Editing an antibody against an Lrp/AsnC family transcriptional regulator

The target, an Lrp/AsnC family regulator from Actinomycetota: MVRAYVLIKVESGRTRDIIELLRELPTVERADSVTGPIDIIALVNADDPRALADLIFRSVQTMQGVKETDTRIVVDG

The starting binder, an antibody Fv: VH: EVQLVESGGGLVKPGGSLKLSCAASGFSISILWMSWVRQSPEKRLEWVAEVRHDGDRKYYPDTLTGRFTISRDNAKNTLYLEMTSLRSEDTAMYYCASRGLTHDYWGQGTLVTVSA VL: DIVMTQSPSSLAVSVGEKVTMSCRSSQSLLRELLGKNLLAWFQQKPGQSPKMLIYWASDRASGVPDRFTGSGSGTDFTLTISSVQAEDLAVYYCKQSYGGPTFGGGTKLEIK

Structure prediction before any mutation:
């Protein structure tokens, strides 16, 4: 089991919709709107690094309105 | 390995109350949505309660609102379903379930029989 | 509530035959911003709890053989088993999660 923070930039006006979509994903433990250059931080869990990469690629990056993602794998959690 | 074990089912009369438990092992229940799903004797599946990761957001079908309460105890890694004002149509196998991305986890179920 | 209607209610086939079964929802299950249909298929073998086979209408769950294929969009969905095996004896349910989750009535698959 691996855990990661996913830093997400979204199109203007999309933050609430993307947060609600993220919260509907089974592996998203938490998603929050944050201040600063990043719009959303999501805490995600996956079985292994490959499953994590698949989650990011197939679901988060393809959401309409998601511009960028940056993934930070938890090493001491 | 992930394991969910339901308990607390039994025979109860109409109008009665019952509290079900689901003990989780192999993961913390705080990382997944947790649900109760029941299956009638006719094999119909019905979602009856759901709670988000943080335990604060709870959802029920309109037909069960006010009668069933889902709750969780993170210290005991246990999910609960409190059922009140039970009716004969509540007779079912009650499953504890959680959602993963590519796999759901289900318990074996606990039987609730509501009969005069 | 979103009503899910499955057909047929039961069928019987021989090992190696192709099986299709359908699930229809009372409204579209397409979540536009996600680009996914919020429809899942579950298998329940005798004496067991349900097990997810397909999520988002067409994605196989972990460990599910490639003979199971989900298809469809909007309101009409199909589960296909390309070459039925003896262990596929089960009741198959569709479930939507677009709104409050609801299940179809199930399709019972018997092996001759």
């Amino acid at each position: 089991m691996v855990r990661a923070y996913v830093l997400i930039k979204v199109e203007s006006g999309r933050t609430r919709d993307i947060i609600e979509l993220l919260r509907e994903l089974p592996t998203v433990e938490r998603a929050d709107s944050v201040t600063g250059p990043i719009d959303i931080i999501a805490l995600v869990n996956a079985d292994d690094p490959r499953a994590l990469a698949d989650l990011i690629f197939r679901s988060v990056q393809t959401m309409q309105g998601v511009k960028e993602t940056d993934t930070r794998i938890v090493v001491d959690g | 390995e992930v394991q969910l074990v339901e308990s607390g089912g039994g025979l109860v009369k109409p109008g009665g109350s019952l509290k079900l438990s689901c003990a989780a092992s192999g993961f913390s229940i705080s990382i997944l949505w947790m649900s109760w799903v029941r299956q009638s004797p006719e094999k119909r599946l019905e979602w009856v309660a759901e709670v988000r990761h943080d335990g604060d957001r709870k959802y029920y079908p309109d037909t069960l609102t006010g009668r069933f309460t889902i709750s969780r105890d993170n210290a005991k890694n246990t999910l609960y379903l409190e059922m009140t004002s039970l009716r004969s149509e509540d007779t079912a196998m009650y499953y504890c379930a959680s959602r993963g991305l590519t796999h759901d986890y289900w318990g074996q179920g606990t039987l609730v029989t509501v009969s005069a | 509530d979103i009503v899910m209607t499955q057909s047929p209610s039961s069928l019987a086939v021989s090992v190696g035959e192709k099986v299709t079964m359908s699930c229809r929802s009372s409204q579209s299950l397409l979540r536009e911003l996600l680009g996914k249909n919020l429809l899942a298929w579950f298998q329940q073998k005798p004496g067991q709890s349900p097990k997810m086979l397909i999520y988002w209408a067409s994605d196989r769950a972990s460990g599910v053989p490639d003979r199971f294929t989900g298809s469809g969009s909007g309101t009409d969905f199909t589960l296909t088993i390309s070459s039925v095996q003896a262990e596929d004896l089960a009741v198959y349910y569709c479930k939507q999660s677009y709104g409050g989750p609801t299940f179809g009535g199930g399709t019972k698959l018997e092996i001759k």

The target site includes helical residues such as Leu21, Glu24, Asp54, Leu55 and Ser59, loop residues such as Leu25, Pro26, Asp47 and Met63, and the strand residues Glu29 and Asn45. Numbering runs sequentially along each chain and follows no antibody scheme. All structures and binding outcomes here are computed, not measured.

Round 1. Does heavy-chain Leu32Val with light-chain Leu33Ile impair binding to the target? Prediction: yes, binding is impaired. Both edits introduce branching next to the backbone, but neither this variant nor the starting design can be placed reliably on the target, so contacts cannot explain the loss. The starting design stays.

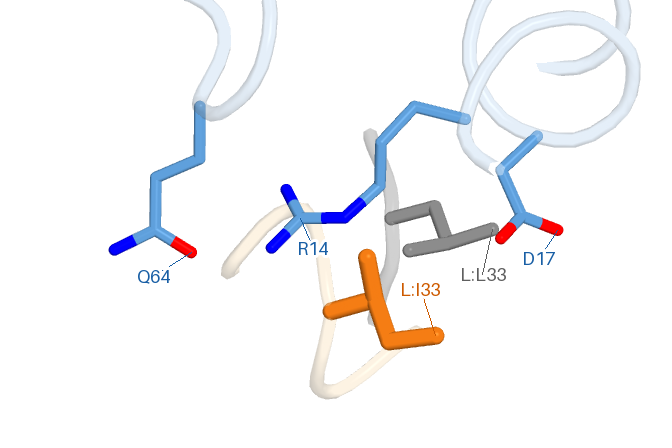
Light-chain Leu33Ile, with the old binder laid onto the new pose, the old side chain gray, the new one orange, and target Arg14, Asp17 and Gln64 blue. In every panel, a dashed line is a polar contact in that particular model; the description keeps to bonds found in a majority of the models.

Round 2. Should heavy-chain Leu32Lys be considered a gain-of-binding edit? Prediction: yes, it gains binding. The antibody now takes a defined position, with the lysine grazing target Met1 and Asp47. Attraction to the aspartate may help, although no salt bridge appears. The edit is kept.

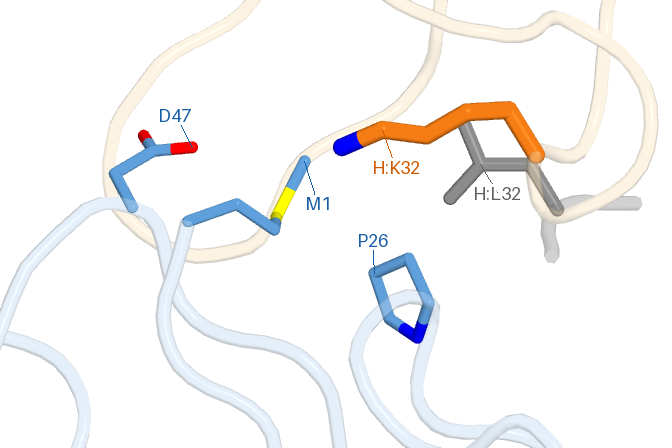
Heavy-chain Leu32Lys with target Met1, Pro26 and Asp47.

Round 3. Does heavy-chain Asp54Tyr give the target a stronger partner than the best design so far? Prediction: no, a roughly equivalent one. The aspartate has no lasting contact, whereas the tyrosine rests against target Glu29 and Arg30. Heavy-chain His53 gains a hydrogen bond to the target Val28 backbone, but heavy-chain Ile31 leaves target Asn45, so the changes may cancel. The edit is dropped.

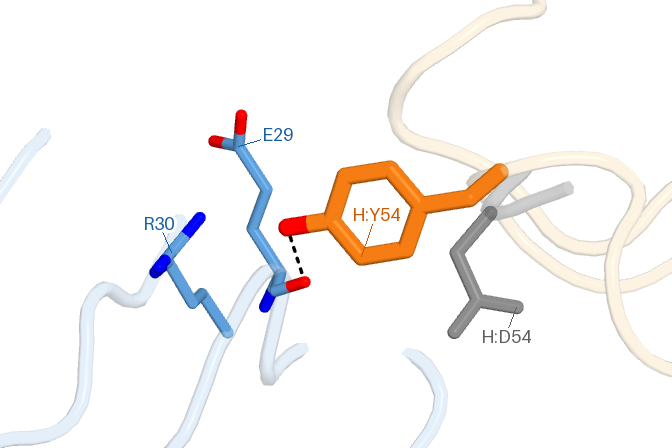
Heavy-chain Asp54Tyr with target Glu29 and Arg30.

Round 4. True or false: the variant with heavy-chain His53Pro and light-chain Leu34Phe binds less tightly than the best design so far. Prediction: false; it binds far more tightly. In CDR-L1, phenylalanine keeps leucine's contacts with target Leu21, Ser59 and Met63 and adds Leu25, plausibly filling this largely hydrophobic patch better. In CDR-H2, proline stays against target Glu29 but gives up histidine's hydrogen bond to its backbone. Heavy-chain Ile31 now meets target Glu29, heavy-chain Trp33 meets target Leu25, and heavy-chain Asp54 forms a salt bridge with target Arg23. Both edits are kept, though neither can be credited alone.

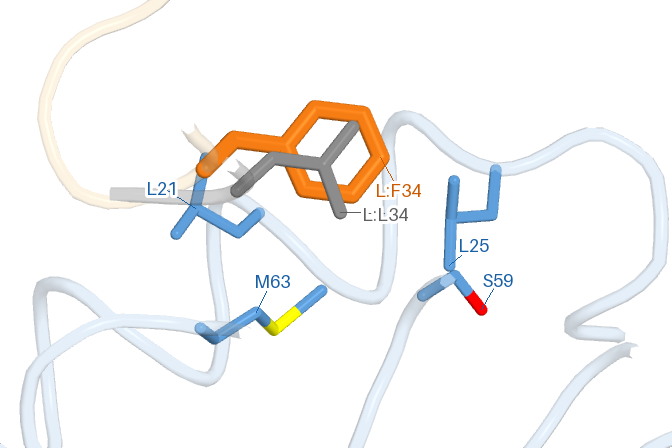
Light-chain Leu34Phe with target Leu21, Leu25, Ser59 and Met63.

Round 5. Would heavy-chain Ile31Ser and Leu101Tyr with light-chain Tyr55Ile be a step backward? Prediction: no, a step forward. Serine preserves the contact with target Glu29. In CDR-H3, where leucine only brushes target Thr27 and Leu55, tyrosine lies against Asp54 and Leu55. The light-chain framework edit trades a hydrogen bond to target Arg58 for a faint touch on Pro26. Heavy-chain Thr102 gains a hydrogen bond to target Asp47 and contact with Ala51, heavy-chain Trp33 switches from packing against target Leu25 to hydrogen bonding its backbone, and light-chain Leu33 leaves target Arg14. All three edits carry forward.

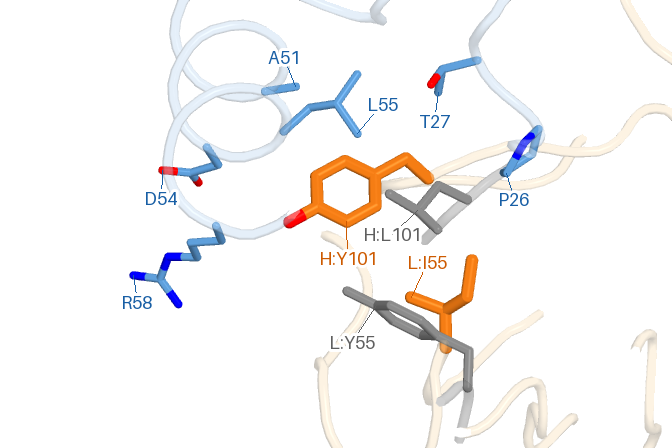
Heavy-chain Leu101Tyr and light-chain Tyr55Ile with target Pro26, Asp54, Leu55 and Arg58.

Round 6. Do heavy-chain Asp54Tyr and His103Arg with light-chain Pro101Ile compromise binding? Prediction: yes, severely. Heavy-chain Asp54 no longer holds a stable contact, while tyrosine hydrogen bonds to target Glu29 and lies against it and Arg30. Arginine turns histidine's slight touch on target Asp47 into a salt bridge. Light-chain position 101 engages nothing either way. However, heavy-chain Tyr105 loses its hydrogen bond to target Asp47, and light-chain Lys36 and Trp56 lose their packing against target Ser59 and Pro26, respectively. These losses may outweigh the gains, and the edits are discarded.

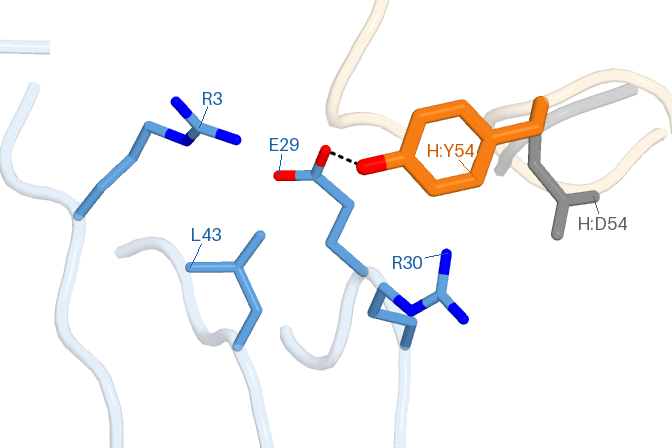
Heavy-chain Asp54Tyr with target Arg3, Glu29, Arg30 and Leu43.

Round 7. Do heavy-chain Asp54Tyr, His103Arg and Tyr105Ala impair binding? Prediction: yes, greatly. The new tyrosine reaches target Arg23 and Arg30 and hydrogen bonds to Asp32. Arginine, like histidine, only grazes target Asp47, and alanine removes a hydrogen bond to that residue. Light-chain Trp56 again leaves target Pro26, suggesting a wider disturbance. Nothing is kept.

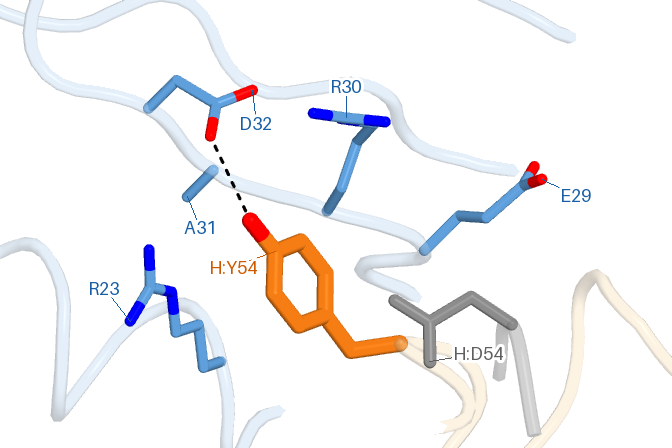
Heavy-chain Asp54Tyr with target Arg23, Glu29, Arg30 and Asp32.

Round 8. Should heavy-chain Asp54Tyr with His103Arg be considered a gain-of-binding variant? Prediction: no, it loses binding. Tyrosine and arginine merely skim target Glu29 and Asp47, respectively, while light-chain Lys36 comes away from target Ser59. The loss is smaller than in rounds 6 and 7, suggesting that the third edit in each adds harm in this setting. The pair is dropped.

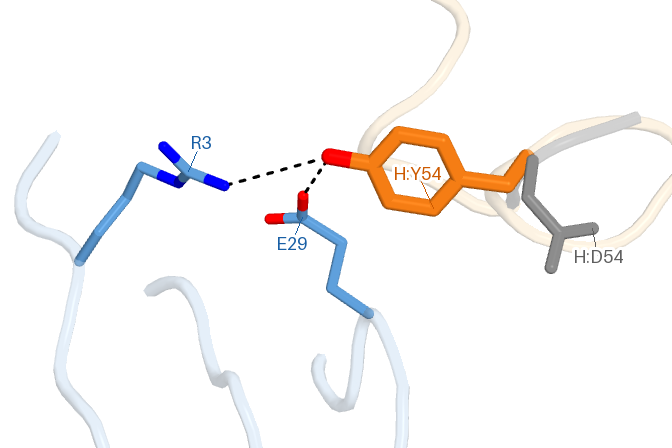
Heavy-chain Asp54Tyr with target Arg3 and Glu29.

Round 9. Do heavy-chain Arg52Ala and Tyr105Phe with light-chain Ile55Asn give the target a stronger partner? Prediction: no, a far weaker one. Alanine cannot make arginine's hydrogen bond to the target Arg23 backbone, phenylalanine lacks the hydroxyl that bonds to target Asp47, and asparagine loses the touch on target Pro26. Heavy-chain contacts with target Leu25, Glu29 and Ala51 also go, and light-chain Lys36 approaches the like charge of target Arg58. No single edit can be blamed, and none is kept.

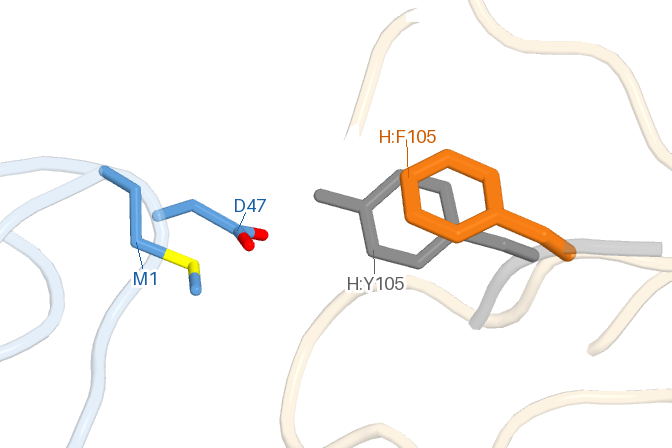
Heavy-chain Tyr105Phe with target Met1 and Asp47.

Round 10. True or false: the light-chain Phe34Tyr variant binds less tightly than the best design so far. Prediction: true, far less tightly. Phenylalanine sits among target Leu21, Leu25, Ser59 and Met63, but with tyrosine the complex has no reliable arrangement. A likely reason is that this greasy patch offers the added hydroxyl too little room or no good partner. Phenylalanine stays.

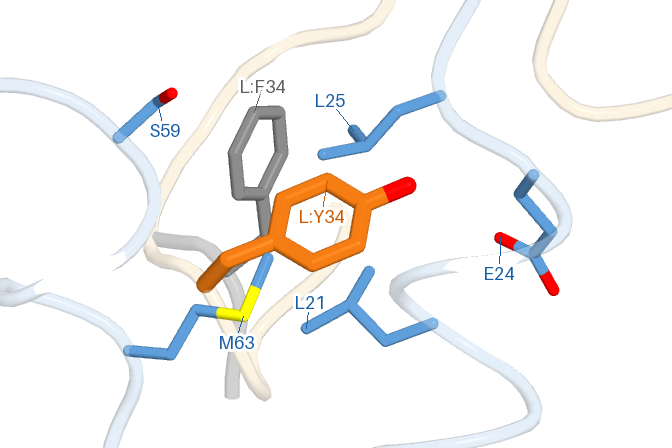
Light-chain Phe34Tyr, laid onto the earlier design's pose, with target Leu21, Leu25, Ser59 and Met63.

Round 11. Would light-chain Trp56Phe be a step backward? Prediction: no, more like standing still. Tryptophan in CDR-L2 rests on target Pro26 and Ser59, while the smaller ring only brushes these and Leu25. Light-chain Lys36 exchanges packing against target Ser59 for a hydrogen bond, which may compensate. Tryptophan stays.

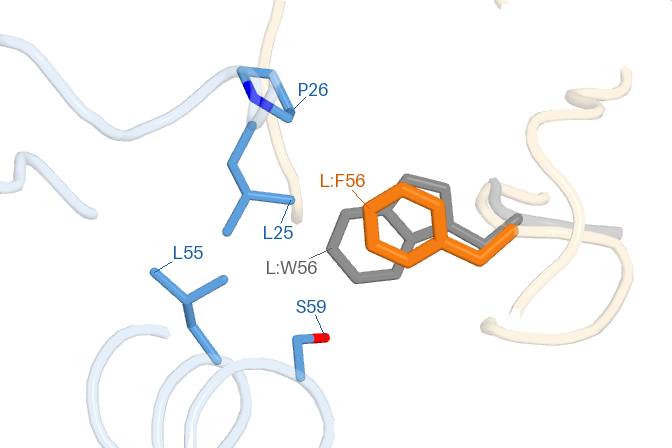
Light-chain Trp56Phe with target Leu25, Pro26, Leu55 and Ser59.

Round 12. Does heavy-chain Tyr101Leu compromise binding? Prediction: yes, severely. Leucine contacts target Thr27 and Leu55 but misses Asp54. Heavy-chain Trp33 loses its hydrogen bond to target Leu25, and light-chain packing against target Ser59 and Pro26 diminishes. This reversal isolates one edit from round 5 and suggests that the ring helps seat the wider interface. Tyrosine stays.

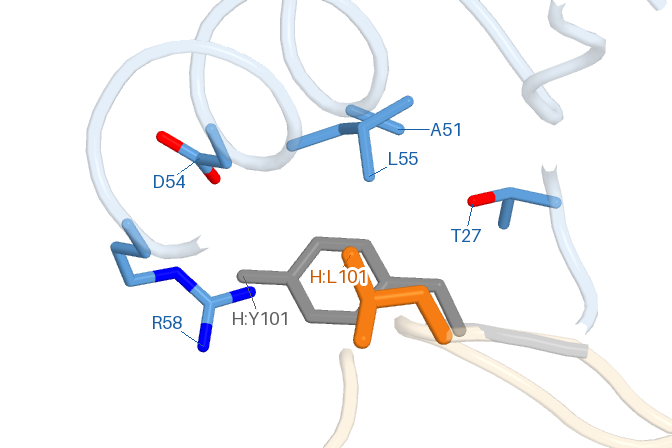
Heavy-chain Tyr101Leu with target Thr27, Asp54 and Leu55.

Round 13. Does light-chain Leu33Phe impair binding? Prediction: yes, greatly. Leucine lies against target Asp17 and Gln64 and shares a backbone-to-backbone hydrogen bond with the latter. With phenylalanine the antibody's placement becomes uncertain, perhaps because the ring is too bulky for so close an approach. Leucine stays.

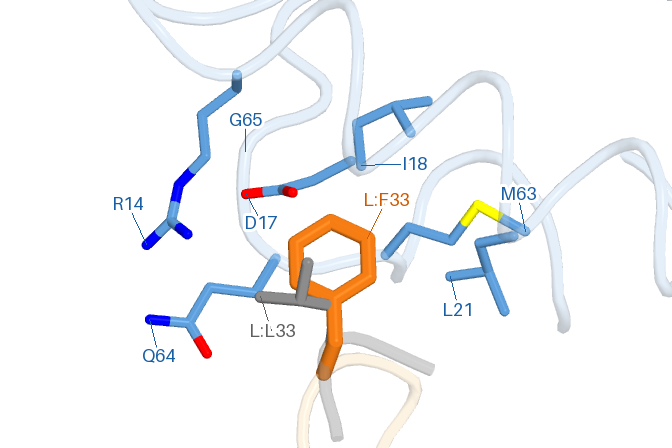
Light-chain Leu33Phe, laid onto the earlier design's pose, with target Arg14, Asp17, Leu21 and Gln64.

Round 14. Should heavy-chain Asp54Tyr with Tyr105Ala be considered a gain-of-binding variant? Prediction: no, it loses a great deal of binding. As in round 7, the new tyrosine meets target Arg23 and Arg30 and hydrogen bonds to Asp32, while alanine forfeits the bond to target Asp47. A large loss thus arises even without heavy-chain His103Arg. Both edits are dropped.

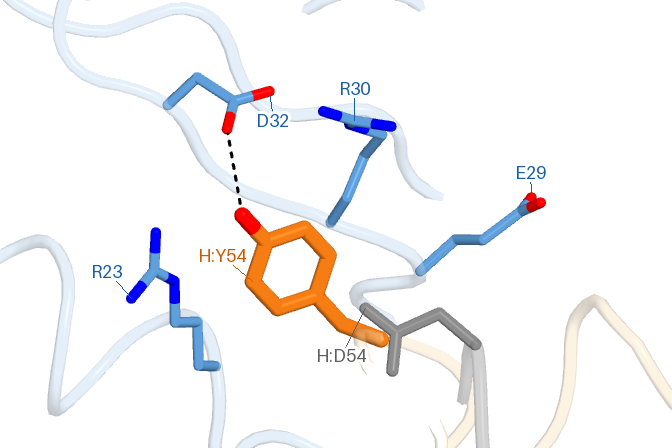
Heavy-chain Asp54Tyr, the old binder laid onto the new pose, with target Arg23, Glu29, Arg30 and Asp32.

Round 15. Do heavy-chain Asp54Tyr and Arg57Glu give the target a stronger partner? Prediction: no, a weaker one. Tyrosine adds packing against target Glu29 and Arg30 and a hydrogen bond to the latter, while heavy-chain position 57 has no lasting contact with either charge. The contacts do not explain the loss. Neither edit is kept.

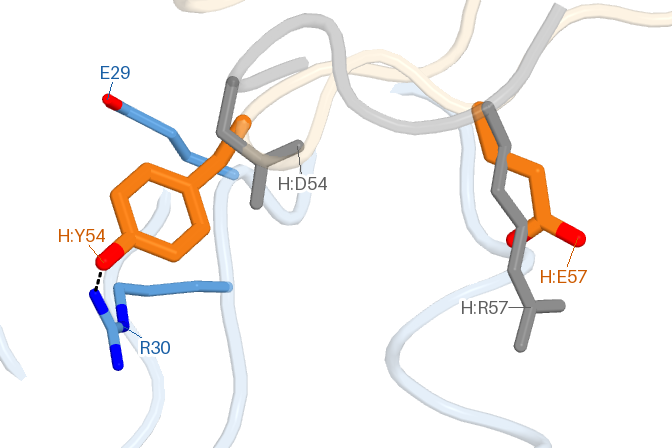
Heavy-chain Asp54Tyr and Arg57Glu with target Glu29 and Arg30.

Round 16. True or false: the heavy-chain Tyr105Ser variant binds less tightly than the best design so far. Prediction: false; binding is roughly equal. Serine gives up the hydrogen bond to target Asp47, and heavy-chain Trp33 loses its hold on target Leu25 and Pro26. The tyrosine's bond therefore seems dispensable, and its loss alone cannot explain the earlier declines. The edit is not adopted.

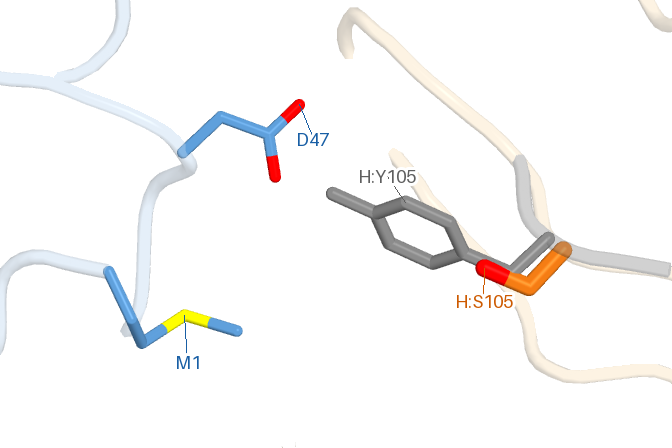
Heavy-chain Tyr105Ser with target Met1 and Asp47.

Round 17. Would heavy-chain Ser31Asn, Thr102Arg and Tyr105Asn be a step backward? Prediction: yes, binding worsens. Heavy-chain Asn31 stays on target Glu29 and adds packing and a hydrogen bond with Asn45. Arginine swaps threonine's contacts with target Asp47 and Ala51 for a salt bridge to target Asp54, and heavy-chain Asn105 also lets go of target Asp47. Contacts with target Leu25 and Pro26 fall away too, so the losses may together exceed the gains. The edits are discarded.

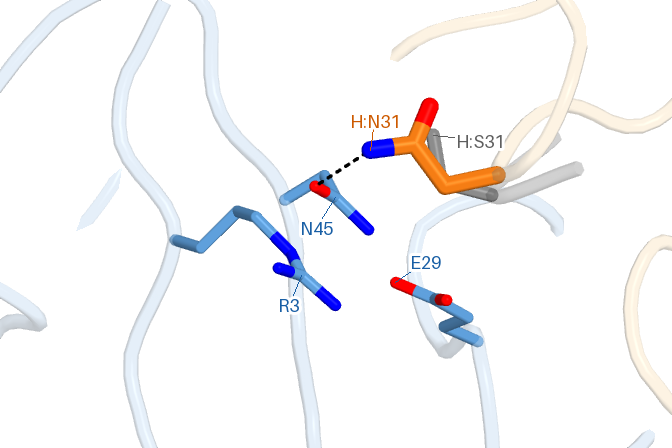
Heavy-chain Ser31Asn with target Arg3, Glu29 and Asn45.

Round 18. Do light-chain Phe34Tyr and Ile55Val compromise binding? Prediction: yes, severely. Phenylalanine's fit in the hydrophobic patch and isoleucine's touch on target Pro26 give way to a complex with no dependable geometry. Round 10 suggests that the tyrosine is enough to cause this. Neither edit is kept.

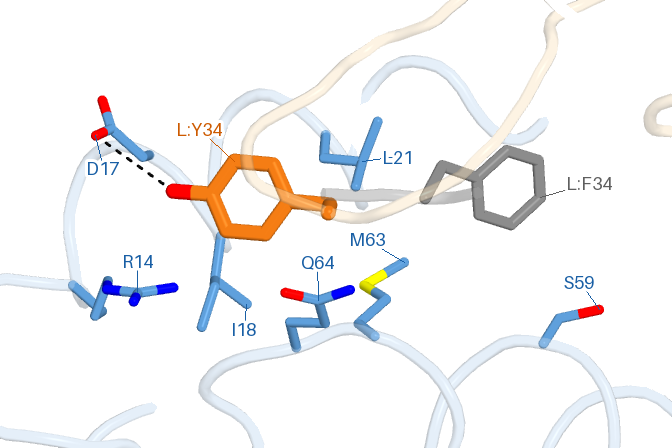
Light-chain Phe34Tyr with target Asp17, Leu21, Ser59 and Met63.

The best design overall comes from round 5 and is predicted to bind far better than the start, with a confidently modelled interface. It carries heavy-chain Ile31Ser, Leu32Lys, His53Pro and Leu101Tyr, and light-chain Leu34Phe and Tyr55Ile.

The final design: VH: EVQLVESGGGLVKPGGSLKLSCAASGFSISSKWMSWVRQSPEKRLEWVAEVRPDGDRKYYPDTLTGRFTISRDNAKNTLYLEMTSLRSEDTAMYYCASRGYTHDYWGQGTLVTVSA VL: DIVMTQSPSSLAVSVGEKVTMSCRSSQSLLRELFGKNLLAWFQQKPGQSPKMLIIWASDRASGVPDRFTGSGSGTDFTLTISSVQAEDLAVYYCKQSYGGPTFGGGTKLEIK

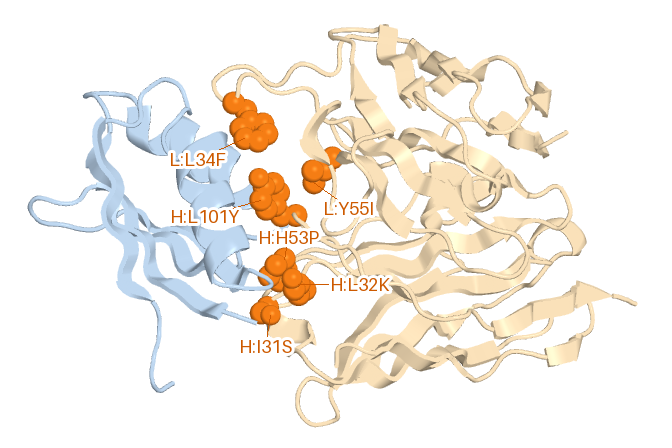
The whole final complex, with the target pale blue, the binder pale orange and the side chains that differ from the start as orange spheres.

Against this target, the predictions favor two aromatic anchors: light-chain Phe34 on the patch formed by target Leu21, Leu25, Ser59 and Met63, and heavy-chain Tyr101 against target Asp54 and Leu55. They also favor leucine at light-chain position 33, beside target Gln64, and lysine over leucine at heavy-chain position 32. Heavy-chain Trp33 and Arg52 hydrogen bond to the target backbone, and heavy-chain Thr102 to target Asp47, though none is tested alone. Phenylalanine at light-chain position 56 and serine at heavy-chain position 105 are each tolerated.

The predictions argue against a ring hydroxyl at light-chain position 34, phenylalanine at light-chain position 33 and leucine at heavy-chain position 101. Nor do they reward extra contacts as such: heavy-chain Asp54Tyr never features in an improvement, and variants with new CDR-H3 arginines fare worse even when a salt bridge forms.